The target, an IrrE N-terminal-like domain-containing protein from Lactobacillaceae: MKKIKIGGIIYKVENVKRLEDDNQSAWGVTQYENAHISIRDKIEKQKYYQTIIHEALHGMLHEAGVDNLANDESLVTPLGNMLYQFIVDNPKLIEKINNLPF

The starting design, a three-helix minibinder of 94 residues: NGLEEMEELLAEPFAGQPDEEAIEQLESMIESFEEMAEELREDVREIEEEEEEDDDEEEEEDIEELRFKIAALSILIRIFRRLLAERRARLAAQ

Structure prediction before any mutation:
């Protein structure tokens, strides 16, 4: 079982065989109360990273105290997709960002 | 471009808020995300100094995943700062 850190909280990531509605938004589920993320088993690696970013975005917004945003899939789904796409499409820019202090 | 589209998306939840409330919330969110990013950067530094934890155990988050989250947080912080600056300018013009 994998562990990821979101806002100083250790979330457990469990791979599961089924989630409802087998679409990209149903490929993962974040449960804040349990600090738990479920992700569909046997998905392609890039799709895995995309799903992780989506579920982590739920967690990051929740841990930042803004549940009205964290629970809004009409925000989180497109934002997560755009974040993933931007990061993957701009590797040189991201290398600069990761190496800069704030 | 992608940054402008994300900024538009993130601006909508604040659109009905008075400037003072939006400023306070944006400041709090930026502080939280900066703390999250710094903690992750420390985790990356620890992995790099300790010859990594890569005994091929499936239970640890790898450095690539950490760098992805750092990048996502950095992009979000930048967008929130732009929204914050816009609200501050509006309030100062009153």
């Amino acid at each position: 079982m994998k562990k990821i850190k979101i806002g100083g909280i250790i979330y457990k990531v469990e791979n599961v065989k089924r989630l409802e509605d087998d679409n990209q938004s149903a490929w993962g589920v974040t449960q804040y109360e349990n600090a738990h993320i479920s992700i569909r088993d046997k998905i392609e690696k890039q799709k895995y990273y995309q799903t992780i970013i989506h579920e982590a975005l739920h967690g990051m917004l929740h841990e930042a105290g803004v549940d009205n945003l964290a629970n809004d899939e009409s925000l989180v789904t497109p934002l997560g997709n755009m974040l993933y796409q931007f990061i993957v499409d701009n590797p040189k820019l991201i290398e600069k960002i990761n190496n800069l202090p704030f | 471009n992608g940054l402008e589209e994300m900024e538009e998306l993130l601006a909508e939840p604040f659109a009905g808020q008075p400037d003072e409330e939006a400023i306070e919330q944006l400041e709090s969110m930026i502080e939280s995300f900066e703390e999250m990013a710094e903690e992750l950067r420390e985790d990356v530094r620890e992995i790099e100094e300790e010859e990594e934890e890569d005994d091929d155990e499936e239970e640890e988050e790898d450095i690539e995943e950490l760098r992805f989250k750092i990048a996502a947080l950095s992009i979000l912080i930048r967008i929130f700062r732009r929204l914050l600056a816009e609200r501050r300018a509006r309030l100062a013009a009153q």

The site was a largely hydrophobic surface of target helices, bordered by an N-terminal strand and the C-terminal tail. Binder helix 1 lay against target L79, M82 and F86. Helix 2 covered target M60 and A64 and reached K5 on the strand, while helix 3 met target I53, L83 and I87. Every structure and every statement about binding here came from computation rather than experiment. Each round altered the incumbent, the best design so far.

Round 1 made the change E34K, and the modelled interaction got stronger. On helix 2, the glutamate had no stable partner, whereas the lysine rested against target F102, as binder E38 and I70 now did too. Lysine's long carbon stem plausibly suited that aromatic ring. This design became the incumbent.

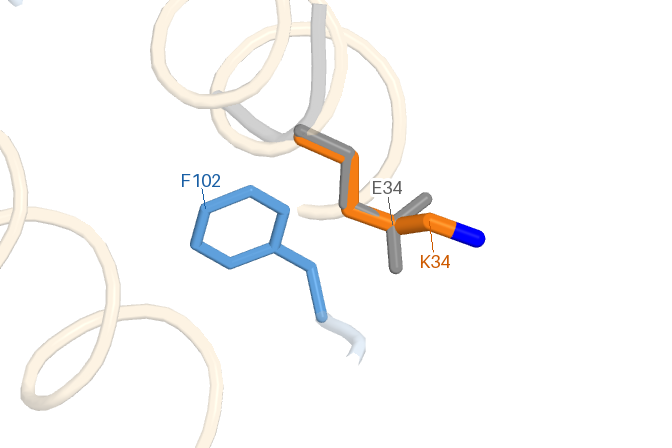
E34K beside target F102, with the old side chain gray, the new one orange and the target blue. Each close-up shows one of several predicted models, with close polar atoms joined by dashes; some don't hold up in repeat predictions, and the text doesn't count them.

Round 2 tried D43M, which left predicted binding about the same. This helix 2 position traded a salt bridge with target K5 for packing against the same lysine, apparently an even exchange. The incumbent stayed.

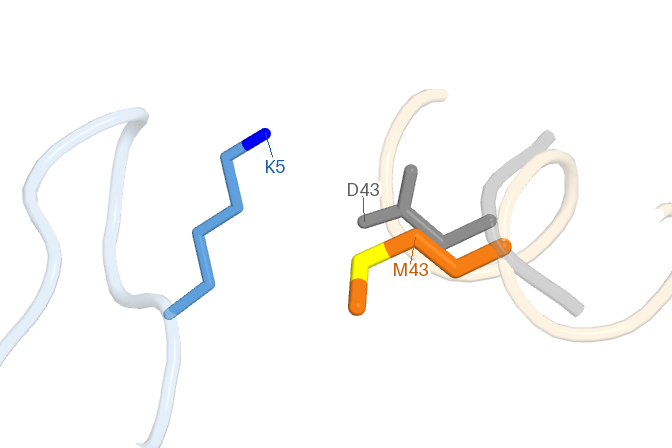
D43M beside target K5.

In round 3, Q25T made no appreciable difference to the modelled interaction and was set aside. The shorter threonine on helix 2 only grazed target V66, where glutamine had packed, suggesting that this contact contributed little.

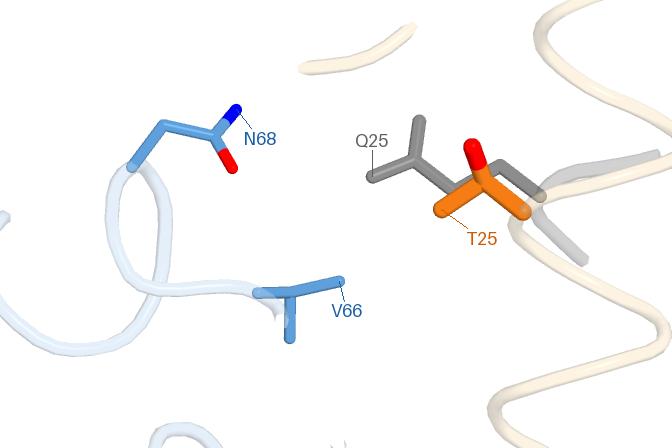
Q25T with target V66 and N68.

Round 4 introduced L73K, a large predicted loss. Both side chains reached target M60 from helix 3, but binder E61 and K69 lost their hydrogen bonds to the backbone of target K5. Placing a charge in hydrophobic surroundings was probably costly and may have shifted the helix. The leucine was retained.

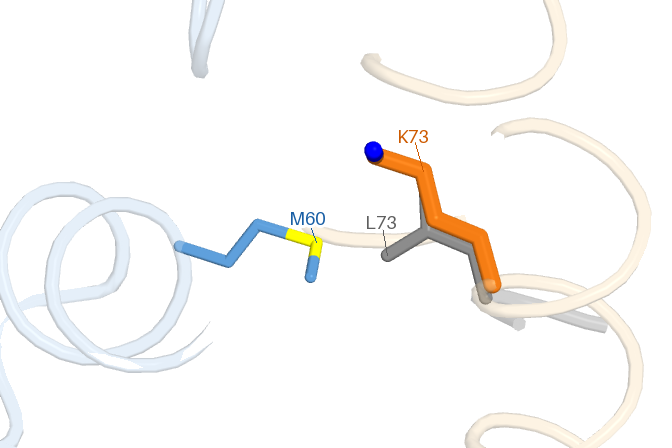
L73K beside target M60.

Round 5 combined R41K, F68M and R81A, and predicted binding held level. Binder R41 had hydrogen-bonded to the backbone of target I97, N98 and L100; lysine kept only the N98 bond. A81 gave up a bond to target F102, and M68 left target I87 and V88 while gaining Y49. New bonds from binder E61 and D62 may have compensated. None of the changes was kept.

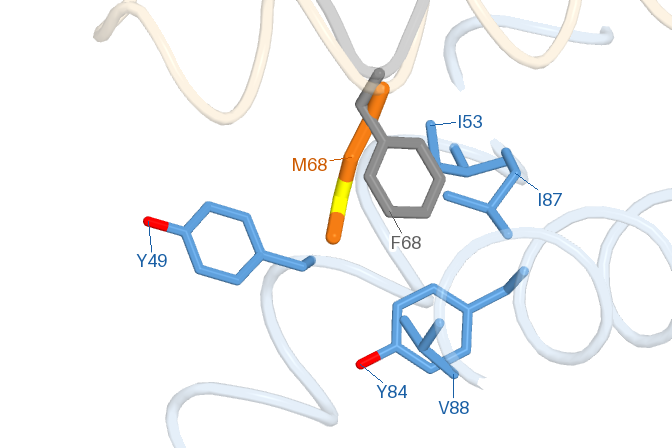
F68M among target Y49, I53, Y84, I87 and V88.

L3Y, E65D, I70M and L73M followed in round 6, with neither a predicted gain nor a loss. Binder Y3 still touched target F86, and M73 still met target M60, consistent with that position needing a nonpolar residue. D65 exchanged the salt bridge to target K2 for a hydrogen bond to Y49, and M70 lost target F102. The incumbent stood.

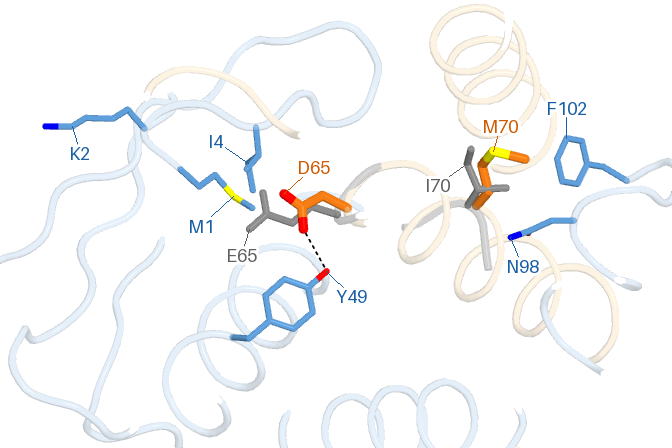
E65D and I70M with target M1, K2, Y49, N98 and F102.

Round 7 tested D62E, which was predicted to weaken binding greatly and was dropped. The helix 3 aspartate had merely brushed target Y49, and glutamate found no lasting partner. Elsewhere, binder E39 lost its salt bridge to target K5, but the contacts did not explain so large an effect.

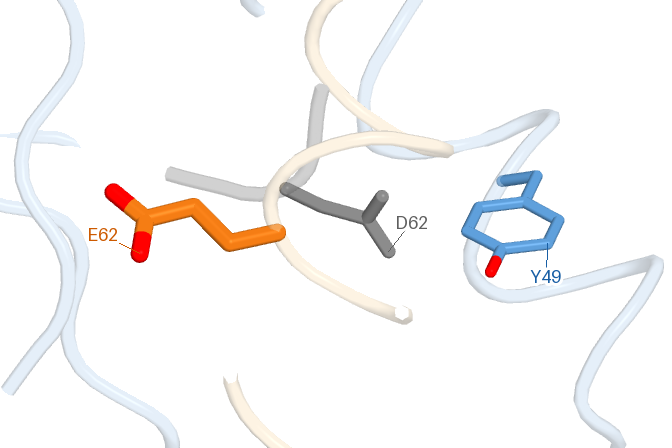
D62E near target Y49.

With E39T in round 8, the modelled interaction was essentially unchanged. Threonine on helix 2 gave up the salt bridge and most of the packing with target K5, so that charge pair seemed dispensable. The incumbent kept its glutamate.

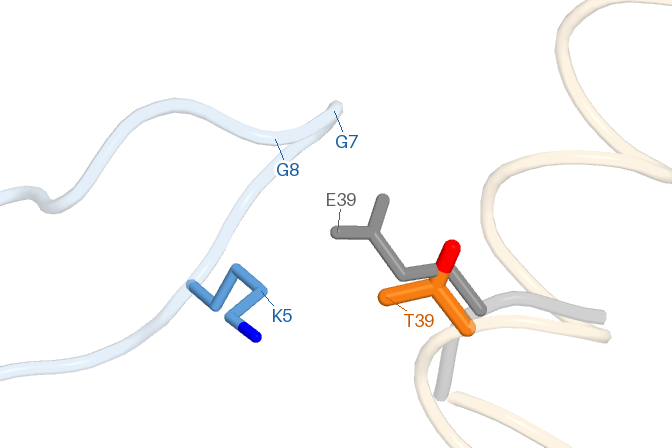
E39T with target K5, G7 and G8.

Round 9 brought M29F, M36K and F68A together, and the modelled interaction got much weaker. The variant could not be placed reliably on the target and was discarded. Binder M29 had touched target V66 and L69, M36 had covered target M60 and A64, and F68 had sat among target I53, Y84, I87 and V88. Crowding, a buried charge or a cavity could each have been responsible.

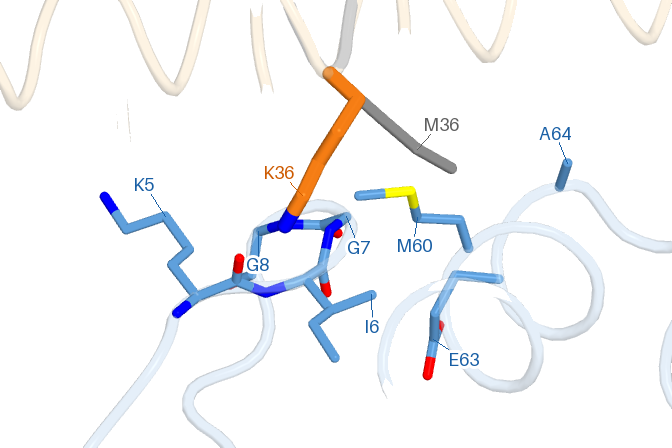
M36K, laid onto the earlier design's pose, near target G7, M60, E63 and A64.

Round 10 made M6F, L9F, L10I and R41K, for a large predicted loss. No trustworthy binding arrangement emerged. On helix 1, M6, L9 and L10 had fitted around target L79, and rigid rings or different branching may have spoiled that fit, though no change was isolated. The incumbent remained.

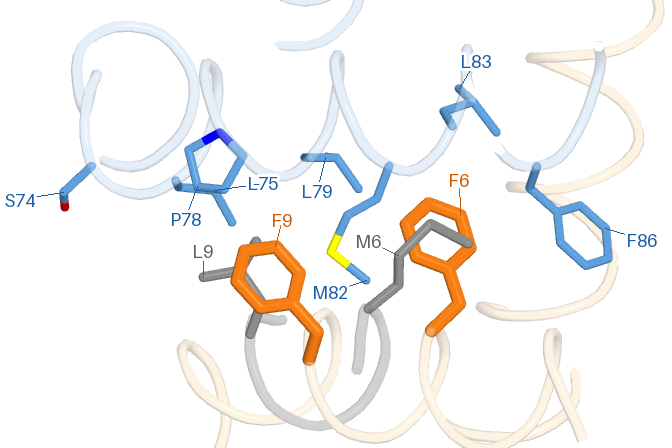
M6F and L9F with target L75, P78, L79, M82, L83 and F86.

In round 11, E65I, F68M and S74N were predicted to strengthen binding. All lay on helix 3. I65 gave up the salt bridge to target K2 and packed against Y49 and I52, partners suited to a nonpolar side chain. M68 also reached target Y49, releasing V88. N74 kept serine's contact with target F102 while adding I97 and a hydrogen bond to N98. Credit could not be divided, and all three entered the incumbent.

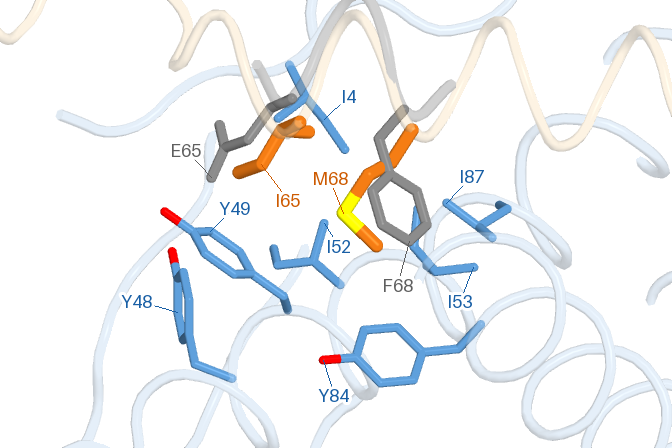
E65I and F68M among target Y49, I52, I53, Y84 and I87.

Round 12 combined D43M, K69L, A71G and F80A, yielding a predicted gain. Binder L69 lost lysine's hydrogen bond to the target K5 backbone but added target I4 and I53 to A56 and M60, plausibly a better match for that hydrophobic patch. M43 lay along target K3, I4 and K5. G71 gave up packing with target I87 and I94 and bonded to N98 through its backbone, while position 80 had no stable contact either way. D43M alone had been neutral earlier, so the gain probably involved the other changes or the new background. All four were carried forward.

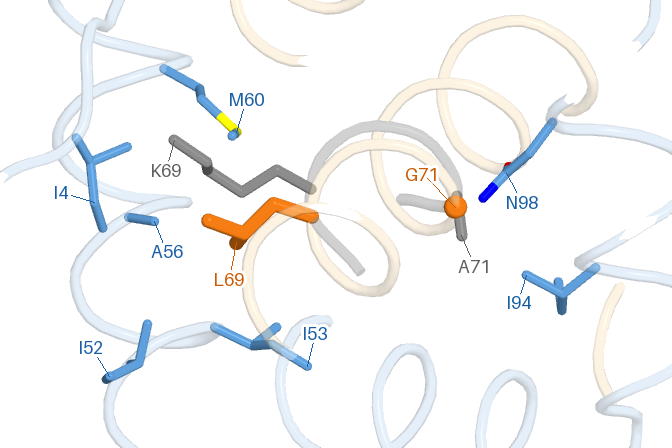
K69L and A71G with target I4, I53, A56, M60, I94 and N98.

Round 13 tried E38M, D62E and L66I; predicted binding scarcely moved, and the incumbent stayed. Binder M38 gained target F102, while E62 and I66 remained against target M1, though position 62 lost its hydrogen bond there. The contrast with round 7 suggested that the cost of D62E depended on the surrounding sequence.

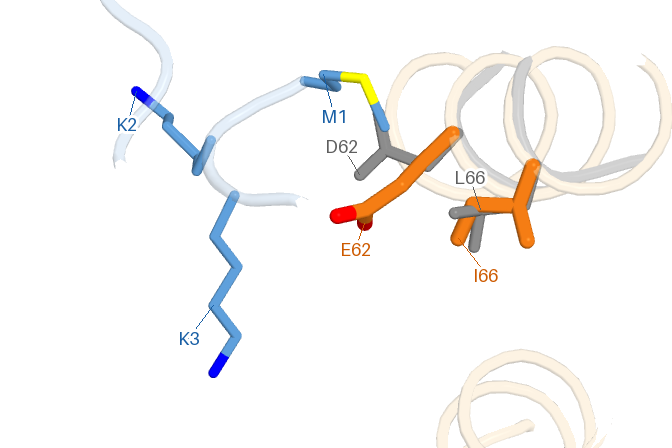
D62E and L66I near target M1, K2 and K3.

G2P, P13D, M29I and A37G, in round 14, left the modelled interaction about as strong as before. Binder P2 reached target F86, and D13 added target L75 but sat near the like charge of D72. I29 lost target L69, and G37 hardly met F102. These effects may have cancelled, and none of the changes was adopted.

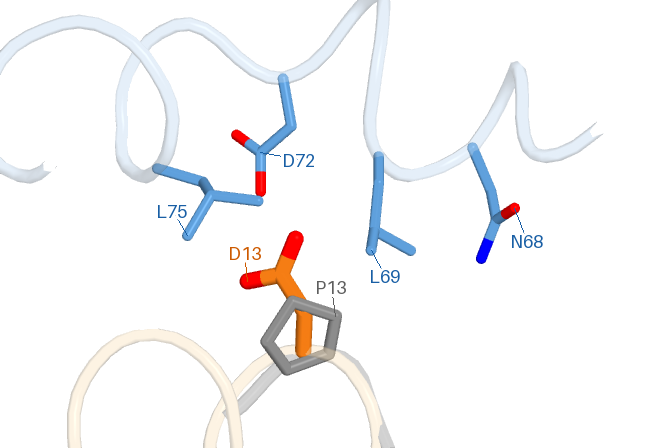
P13D with target N68, L69, D72 and L75.

Round 15 introduced E58D, E61F, M68Y and G71N, with no clear shift in predicted binding. On helix 3, D58 had no stable partner, F61 settled against target K45, Y48 and Y49, Y68 added target V88, and N71 regained target I87 and I94. Binder R41 and R67 lost bonds to target N98, perhaps offsetting the extra packing. The incumbent was unchanged.

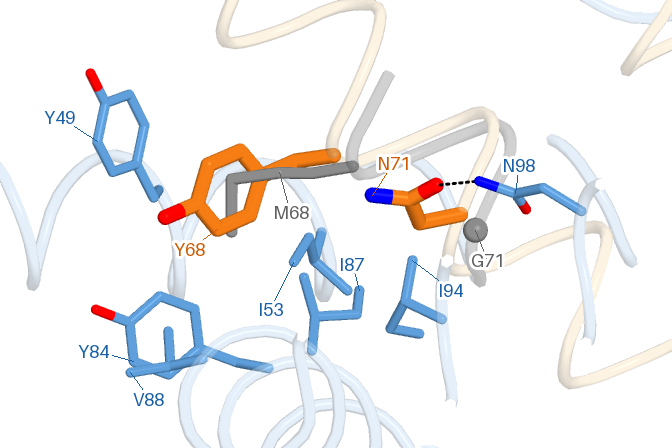
M68Y and G71N among target Y49, Y84, I87, V88, I94 and N98.

In round 16, R67S was predicted to be neutral and was not kept. This helix 3 position bonded to target N98 through its backbone, which serine could supply as readily as arginine.

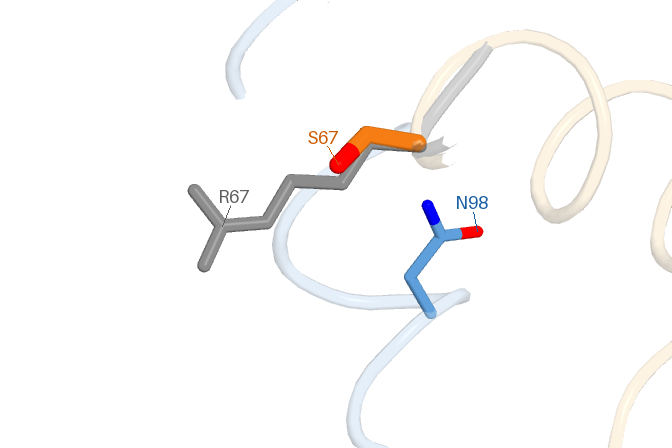
R67S beside target N98.

Round 17 tested M36Q, E61D and R67N, and the modelled interaction stayed level. Binder Q36 covered less of the target than methionine but hydrogen-bonded to the backbone of target M60. D61 formed a salt bridge with target K45 and a hydrogen bond with Y49, and N67 preserved the backbone bond to target N98. Polar bonds may have balanced the lost packing, and the incumbent held.

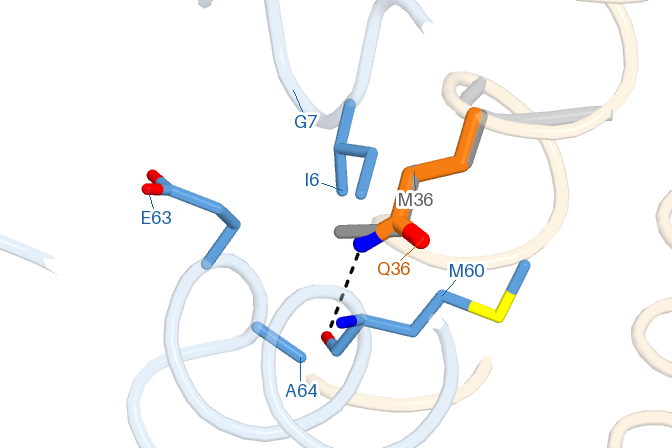
M36Q with target I6, G7, M60, E63 and A64.

The best design came from round 12 and was predicted to bind far more strongly than the start. It carried E34K, D43M, E65I, F68M, K69L, A71G, S74N and F80A: NGLEEMEELLAEPFAGQPDEEAIEQLESMIESFKEMAEELREMVREIEEEEEEDDDEEEEEDIEILRMLIGALNILIRIARRLLAERRARLAAQ

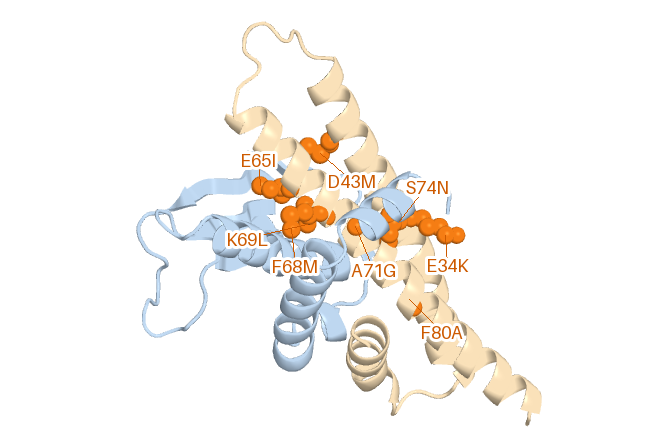
The final complex, with the target pale blue, the binder pale orange and side chains that differ from the start as orange spheres.

Against this target, the predictions favored a broad hydrophobic face. On binder helix 3, that meant nonpolar side chains at 65, 69 and 73 against target I52, I53 and M60, and a methionine or aromatic residue at 68. On helix 1, flexible aliphatic residues at 6 and 9 suited the surface around target L79. Helix 2 offered an uncharged side chain at 36 to target M60 and a methionine at 43 to the strand. Near the target's tail, the favored design placed lysine at 34 against F102 and asparagine at 74 within bonding reach of N98.

Salt bridges to target K2 and K5 appeared replaceable. The predictions argued against a charge at binder 73 and, less certainly because the changes came in groups, against lysine at 36, alanine at 68 or bulky rings at 6, 9 and 29. Even a conservative change such as D62E needed checking in each new background.